# Designing a minibinder for a recombinase catalytic domain

The target is a resolvase/invertase-type recombinase catalytic domain-containing protein from Cytophagales.

Target sequence: MAQNIAYLRVSTLDQDLEKNKSEILHLANDRNLGQVRFVEEKVSGKVHWRQRKIAGVLEELTSGDAILLSEFSRLGRSMLECMEIISIAVQKGIRVYTVKGAWQLDDTI

Starting binder: SKKEIVKIMKELLEFVKRKGSKNFSPSMYRSMKRKIEKLASSDDFDDDDVDELADEFLEIILEIINDQ

Here is the predicted structure of the unmutated complex.
């Protein structure tokens, strides 16, 4: 059975956390995904992403599993970190969904 | 660094091309590859420009692979 993990950056406001969880649950339902397990992590300014919970998520998941996010920026402190994480996930066959990722393709021009 | 971002963009683009997808045409591949090469060869892009282009690139890649 495929695993679906939502990775969330924990803020100081409970309202933000609940809003993000609700959006992710709607995303999972829209994509006909099963049960979602939430992994929550406080952002650290000095900890490399390989020492954060997201690294454990990438290690645990395999092809056919999914990661759900509010947006890419929640993965890391820089675009490079986000790209490193996404590249590993994609090449392992882990599906990646973002709440705002229902955009149309950009090849129409 | 721009150099590392460009490297990852190239790796992802070739991975998606090899995997194949109904939403990934040869013209999309050529357009994305040209944008990556322009980013790599030009000194006109500041760090914010690079980050914006990388974000746009990721959105396109994920839309392609998630829509399979």
């Amino acid at each position: 059975m495929a695993q679906n993990i939502a990775y969330l950056r924990v803020s100081t406001l409970d309202q933000d956390l609940e809003k993000n969880k609700s959006e992710i649950l709607h995303l999972a339902n829209d994509r006909n995904l099963g049960q979602v397990r939430f992994v929550e992590e406080k952002v650290s300014g000095k900890v490399h992403w390989r020492q954060r919970k997201i690294a454990g998520v990438l290690e645990e998941l395999t092809s056919g599993d999914a990661i759900l996010l509010s947006e890419f920026s929640r993965l890391g402190r820089s675009m490079l970190e986000c790209m490193e994480i996404i590249s590993i996930a994609v090449q392992k066959g882990i599906r990646v969904y973002t709440v705002k990722g229902a955009w149309q393709l950009d090849d129409t021009i | 660094s721009k150099k590392e971002i460009v490297k990852i963009m190239k790796e992802l683009l070739e991975f998606v091309k090899r995997k194949g997808s109904k939403n990934f045409s040869p013209s999309m591949y050529r357009s994305m590859k040209r944008k990556i090469e322009k980013l790599a060869s030009s000194d006109d892009f500041d760090d914010d420009d690079v980050d914006e282009l990388a974000d746009e690139f990721l959105e396109i890649i994920l839309e392609i692979i998630n829509d399979q």

Every structure and outcome here comes from computer prediction, with nothing measured in a lab.

## Where helices 1 and 3 meet the target

Trial 1 changes the binder's Leu12→Phe. Is predicted binding better or worse than with the starting design, our reference?

Result: Far worse. Leu12, in helix 1, rests against target Ser87 and Val90, and with Phe there is no reliable model of the complex. A rigid ring probably needs more room than this spot offers.

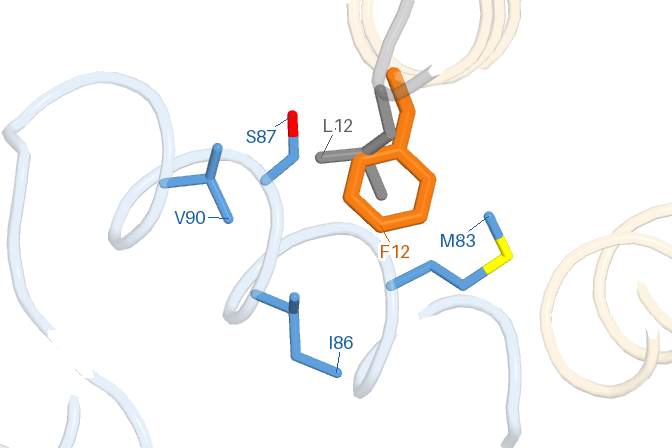
Leu12→Phe near target Ser87 and Val90, with the old side chain gray, the new one orange and target residues blue. Dashes in these pictures mark polar contacts in a single prediction; some don't hold up in repeat predictions, and the text doesn't count them.

If we introduce Glu63→Asp in the binder's helix 3, does predicted binding go down?

Result: No, it holds steady. Glu63 touches target Leu105, while the shorter Asp keeps no consistent contact, so that touch seems to contribute little. The reference keeps Glu.

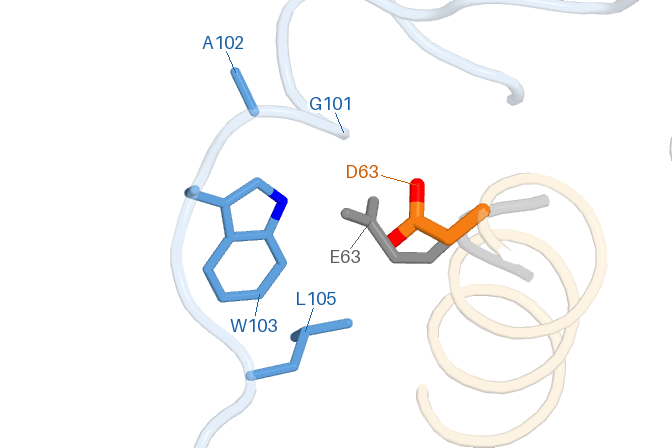
Glu63→Asp near target Trp103 and Leu105.

What happens to binding with Ala54→Gln, earlier in the same helix?

Result: Predicted binding falls sharply. Ala54 tucks its methyl group against target Met79 and Met83. The variant has no dependable pose, perhaps because a long, polar side chain cannot fit between these greasy neighbours.

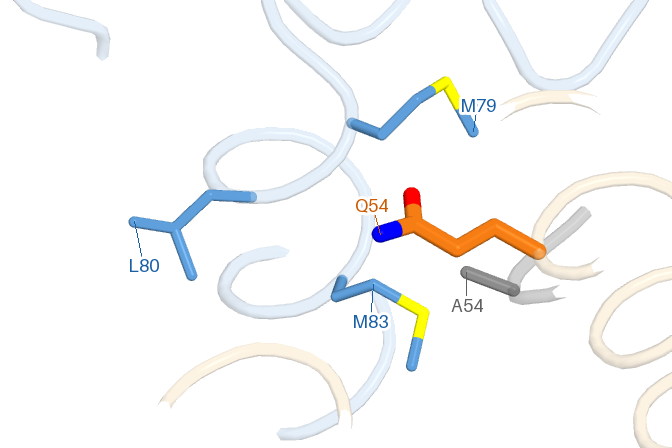
Ala54→Gln beside target Met79 and Met83.

Would Leu58→Trp, one turn along, bind better or worse than the reference?

Result: Much worse, by prediction. Leu58 nestles among target Phe72, Met83 and Ile86, and with Trp the binder can no longer be placed confidently. The double ring is hydrophobic but likely too large.

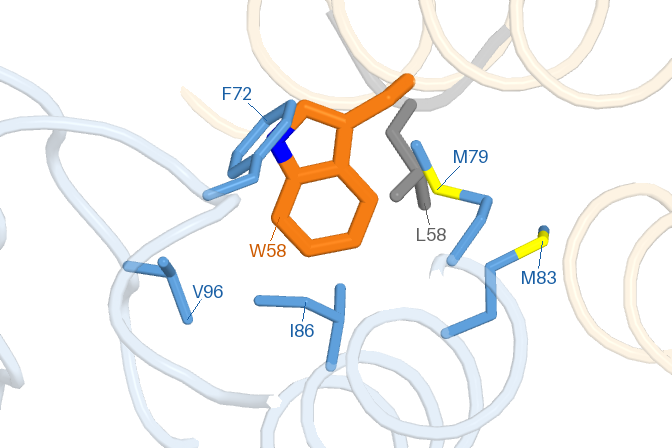
Leu58→Trp, overlaid on the reference pose, with target Phe72, Met83 and Ile86.

Does Leu62→Gln, another turn along helix 3, lower binding?

Result: Yes, the modelled drop is steep. Leu62 lies against target Phe72 and Val96, whereas Gln leaves the pose uncertain. Burying an amide among nonpolar groups probably costs hydrogen bonds to water without replacing them.

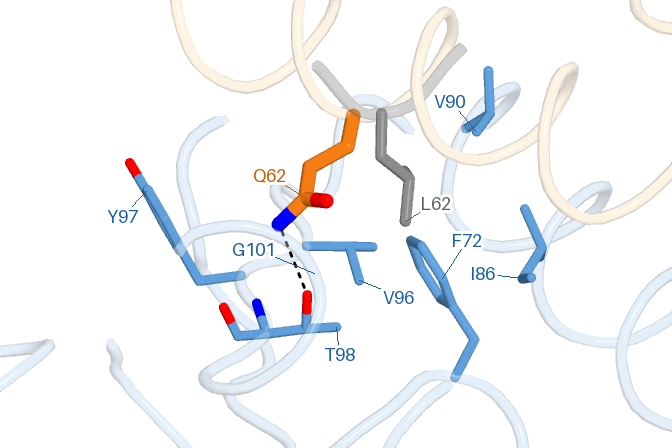
Leu62→Gln near target Phe72 and Val96.

Back at binder position 54, what does Ala54→His do?

Result: Expected binding decreases greatly. The snug contact with target Met79 and Met83 again gives way to an unreliable pose. Both His and Gln are bigger and more polar than Ala, so size, polarity or both could be responsible.

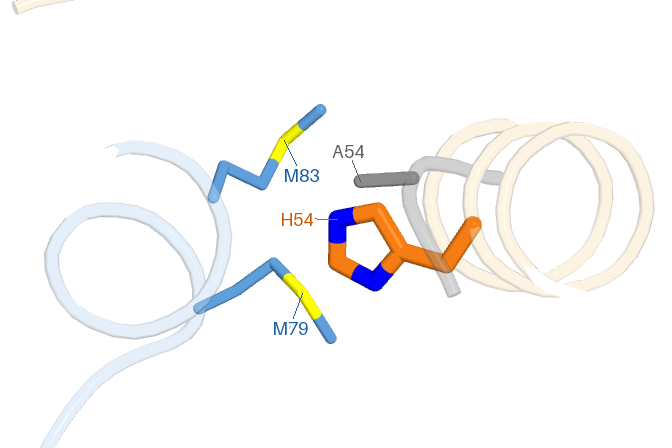
Ala54→His, overlaid on the reference pose, with target Met79 and Met83.

## Around target Met83 and out to the rim

Is Phe15→Arg, in the binder's helix 1, better or worse than the reference?

Result: Worse; predicted binding drops. Arg still meets target Val90 and Gln91, as Phe does, but elsewhere binder Ile5 loses target Leu80 and binder Asp51 loses target Met79. A flexible, charged chain may seat the helix less securely than a flat ring.

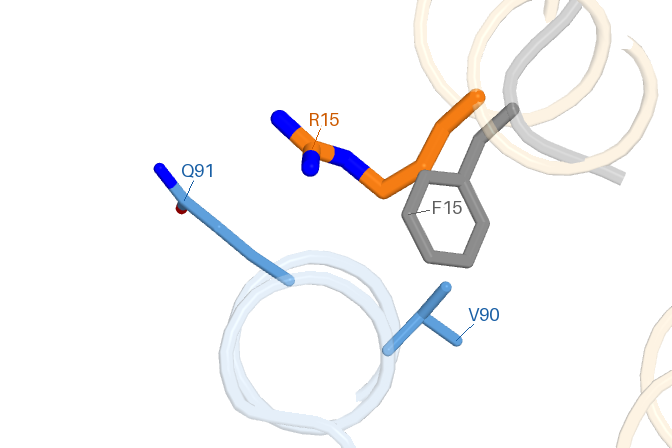
Phe15→Arg beside target Val90 and Gln91.

If we make Phe57→Leu in helix 3, does binding go down?

Result: Yes, far down in the prediction. Phe57 only grazes target Met83, yet the Leu variant has no trustworthy pose. So slight a contact hardly explains this; the ring may also support the binder's own core.

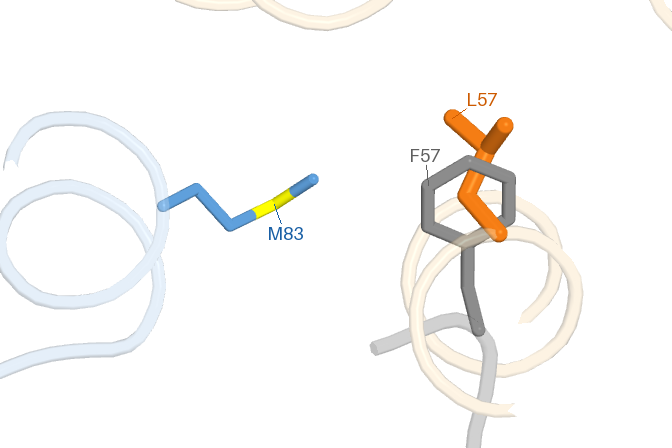
Phe57→Leu near target Met83.

What follows from Met9→Gly in helix 1?

Result: Computed binding decreases sharply. Met9 leans on target Met83, and with Gly no convincing complex emerges. Gly removes the side chain and tends to destabilize helices, and either effect could matter.

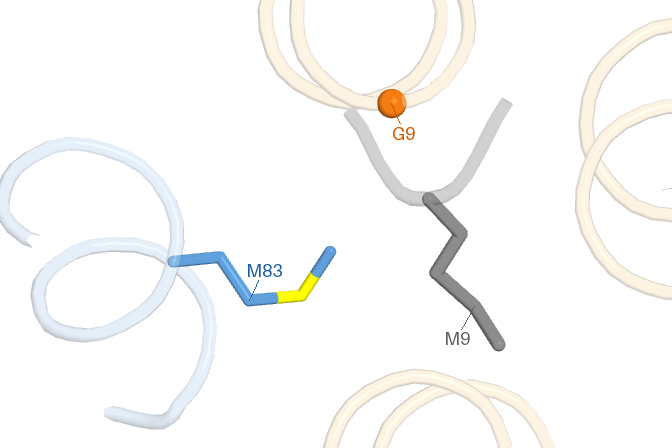
Met9→Gly near target Met83.

Does Ile60→Arg, in helix 3, make a better or a worse binder?

Result: A far worse one, as modelled. Ile60 has no persistent contact with the target here, but Arg leaves the binder's placement in doubt. The contacts do not tell us why.

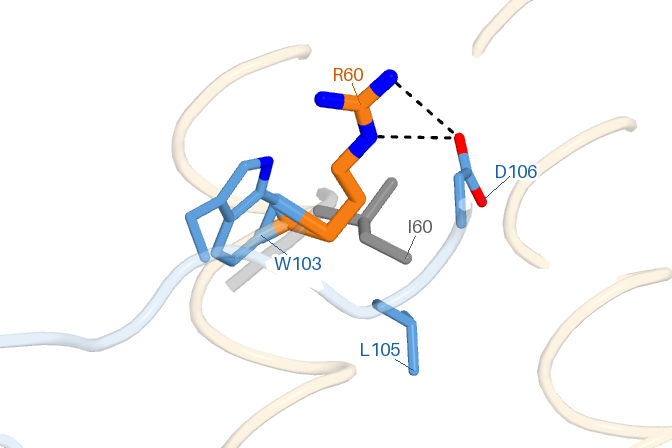
Ile60→Arg near target Trp103, Leu105 and Asp106.

Does binding fall with the binder mutation Leu58→Val?

Result: No, it is predicted to stay about level. Val reaches the same target residues as Leu: Phe72, Met83 and Ile86. This site apparently accepts a smaller branched hydrocarbon, though without a gain, so Leu stays.

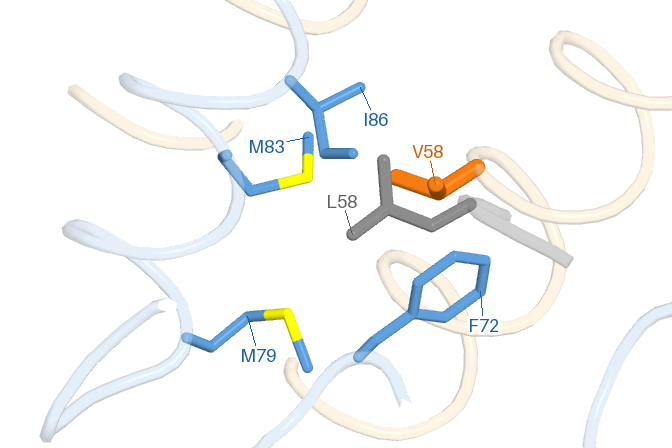
Leu58→Val among target Phe72, Met83 and Ile86.

And what happens with Leu58→Gln?

Result: Modelled binding decreases heavily. Leu's fit against those three target residues is replaced by an uncertain pose. Gln is close to Leu in size, so the three substitutions together suggest that this site needs a side chain both nonpolar and modest in bulk.

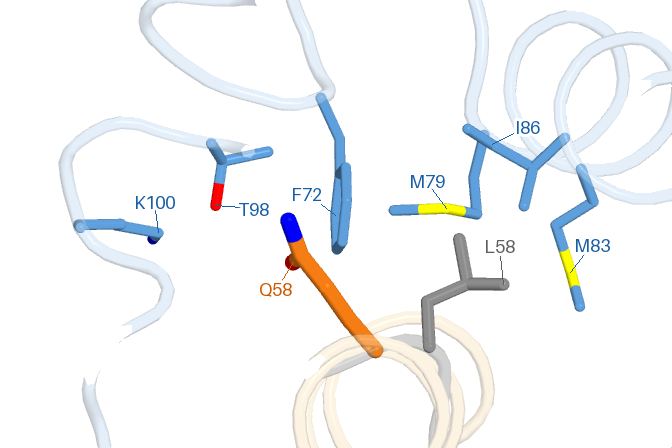
Leu58→Gln, overlaid on the reference pose, with target Phe72, Met83 and Ile86.

## The C-terminal half of helix 3

The reference is still the starting design. Is the binder with Glu59→Lys better or worse?

Result: Better; predicted binding improves. Glu59 touches target Phe72, and Lys keeps that contact while adding target Trp103. Its longer hydrocarbon stem and positive charge may suit aromatic rings better than a carboxylate does. Lys59 joins the reference.

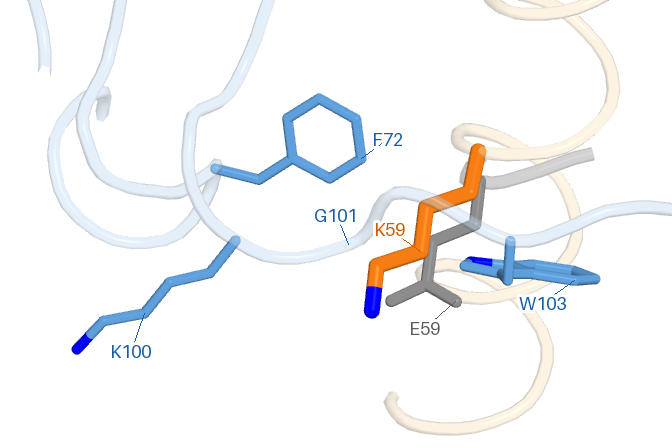
Glu59→Lys with target Phe72 and Trp103.

If we now add Ile65→Ala, does binding go down?

Result: No, it goes up in the prediction. Ala still touches target Val90, as Ile does, and binder Asn66 gains a contact with target Arg95. Less bulk may let the helix end settle closer to the target's strand. Ala65 is carried forward.

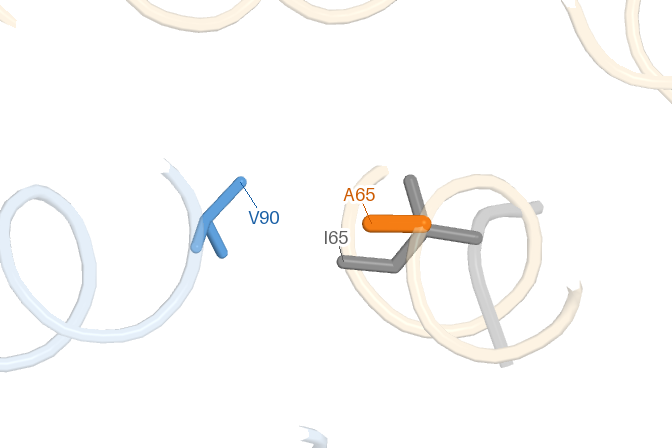
Ile65→Ala beside target Val90.

With Lys59 and Ala65 in place, what does Leu62→Thr do?

Result: Computed binding increases. Leu62 now contacts target Phe72, Ile86 and Val96, and Thr keeps Phe72 and Val96. Binder Glu63 gains a salt bridge to target Arg31, while binder Ala54 loses target Met83 and binder Lys59 loses target Trp103.

Why might one polar residue help where Gln hurt? Thr is short and retains a methyl group for packing, so it may let the helix adjust without burying a long amide. The two were also tested in different backgrounds. Thr62 enters the reference.

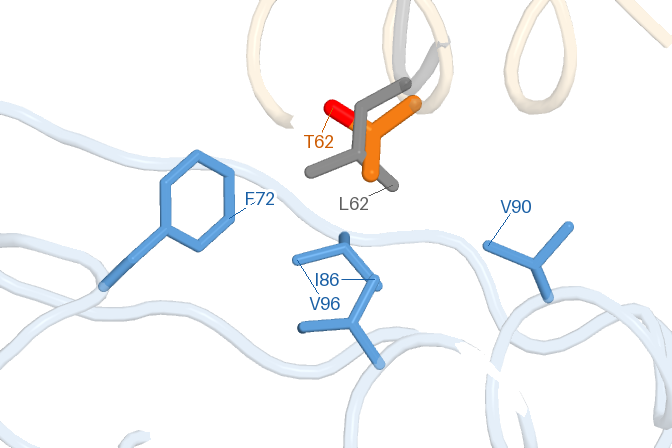
Leu62→Thr near target Phe72, Ile86 and Val96.

In this new setting, is Glu63→Asp better or worse?

Result: Neither; predicted binding is about the same. Glu's salt bridge to target Arg31 is exchanged for a hydrogen bond and packing between Asp and target Trp103. The new contacts may offset the loss, and the bridge seems dispensable. Glu remains.

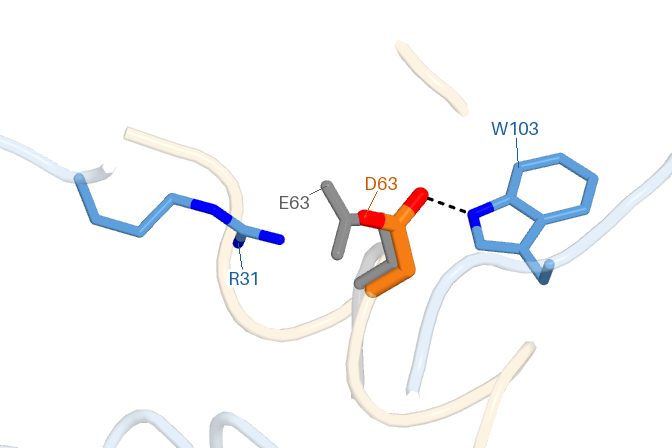
Glu63→Asp with target Arg31 and Trp103.

## The start of helix 3 and the preceding loop

Does the binder mutation Asp51→Asn reduce binding?

Result: No, expected binding holds steady. Asp51 rests on target Met79, which Asn only brushes, and binder Glu63 picks up target Leu105. The negative charge at position 51 appears unimportant, and the reference is unchanged.

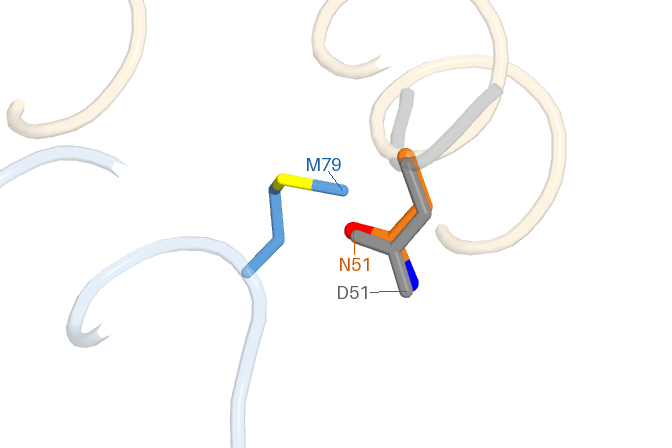
Asp51→Asn near target Met79.

What happens with Asp55→Val, one turn further on?

Result: Predicted binding decreases markedly. Asp55 just skims target Phe72 and Met79. Val packs against Phe72, but the whole binder shifts: its Met9 gains target Met83, its Ile5 loses target Leu80, and its Glu63 loses the bridge to target Arg31. A new hydrophobic contact seems to come at the expense of the overall fit.

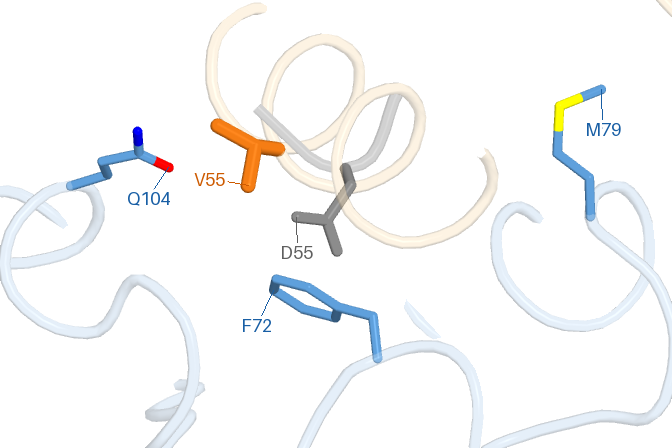
Asp55→Val with target Phe72 and Met79.

Is Phe45→Asp, in a binder loop, better or worse than the reference?

Result: Far worse, according to the model. Phe45 makes no lasting contact with the target, yet Asp yields no credible pose. Interface contacts cannot explain this; adding charge to an already acidic loop while removing a ring may disturb the binder's fold.

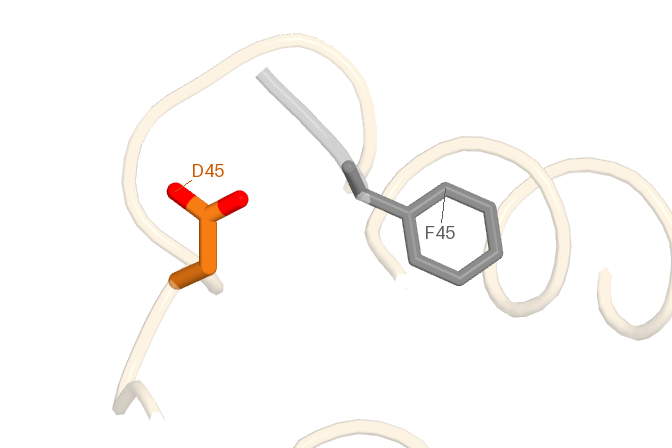
Phe45→Asp, overlaid on the reference pose, with no target residue close enough to draw.

## What the target asks of a binder

The best design combines Glu59→Lys, Ile65→Ala and Leu62→Thr. Its interface is modelled with confidence, and it is predicted to bind far better than the starting design.

Final binder: SKKEIVKIMKELLEFVKRKGSKNFSPSMYRSMKRKIEKLASSDDFDDDDVDELADEFLKIITEIANDQ

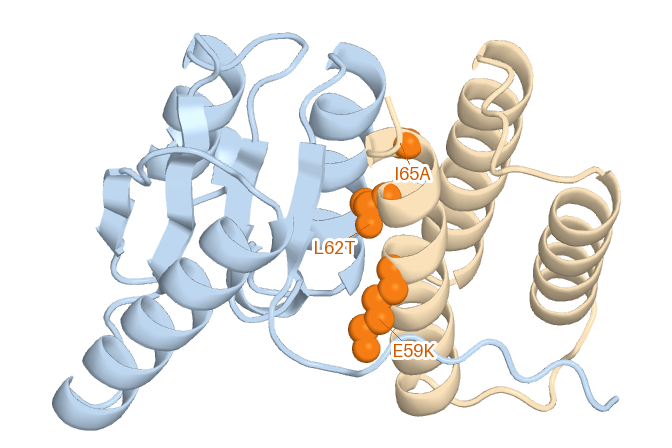
The final complex, with the target pale blue, the binder pale orange and the mutated side chains as orange spheres.

The predictions favor two binder helices covering a largely hydrophobic patch. In helix 1, Ile5, Ile8, Leu12 and Phe15 follow the target helix from Met79 to Gln91, with Leu preferred to Phe at 12 and Phe to Arg at 15. In helix 3, position 54 favors little Ala against target Met79, and 58 favors Leu or Val against target Phe72, Met83 and Ile86.

Toward the binder's C-terminus, they favor Lys at 59 beside target Phe72, and compact residues, Thr at 62 and Ala at 65. Binder Asn66, never varied, hydrogen-bonds to the target's strand at Arg95 and Val96. There is latitude for Glu or Asp at 63, and Asp or Asn at 51.

What should we avoid? The predictions disfavor extra bulk at binder positions 12, 54 and 58, Gln at 58 or 62, Gly at 9 and Val at 55. They also favor keeping the binder's Phe45, Phe57 and Ile60: each had little or no target contact when mutated, yet each replacement brought a large predicted loss.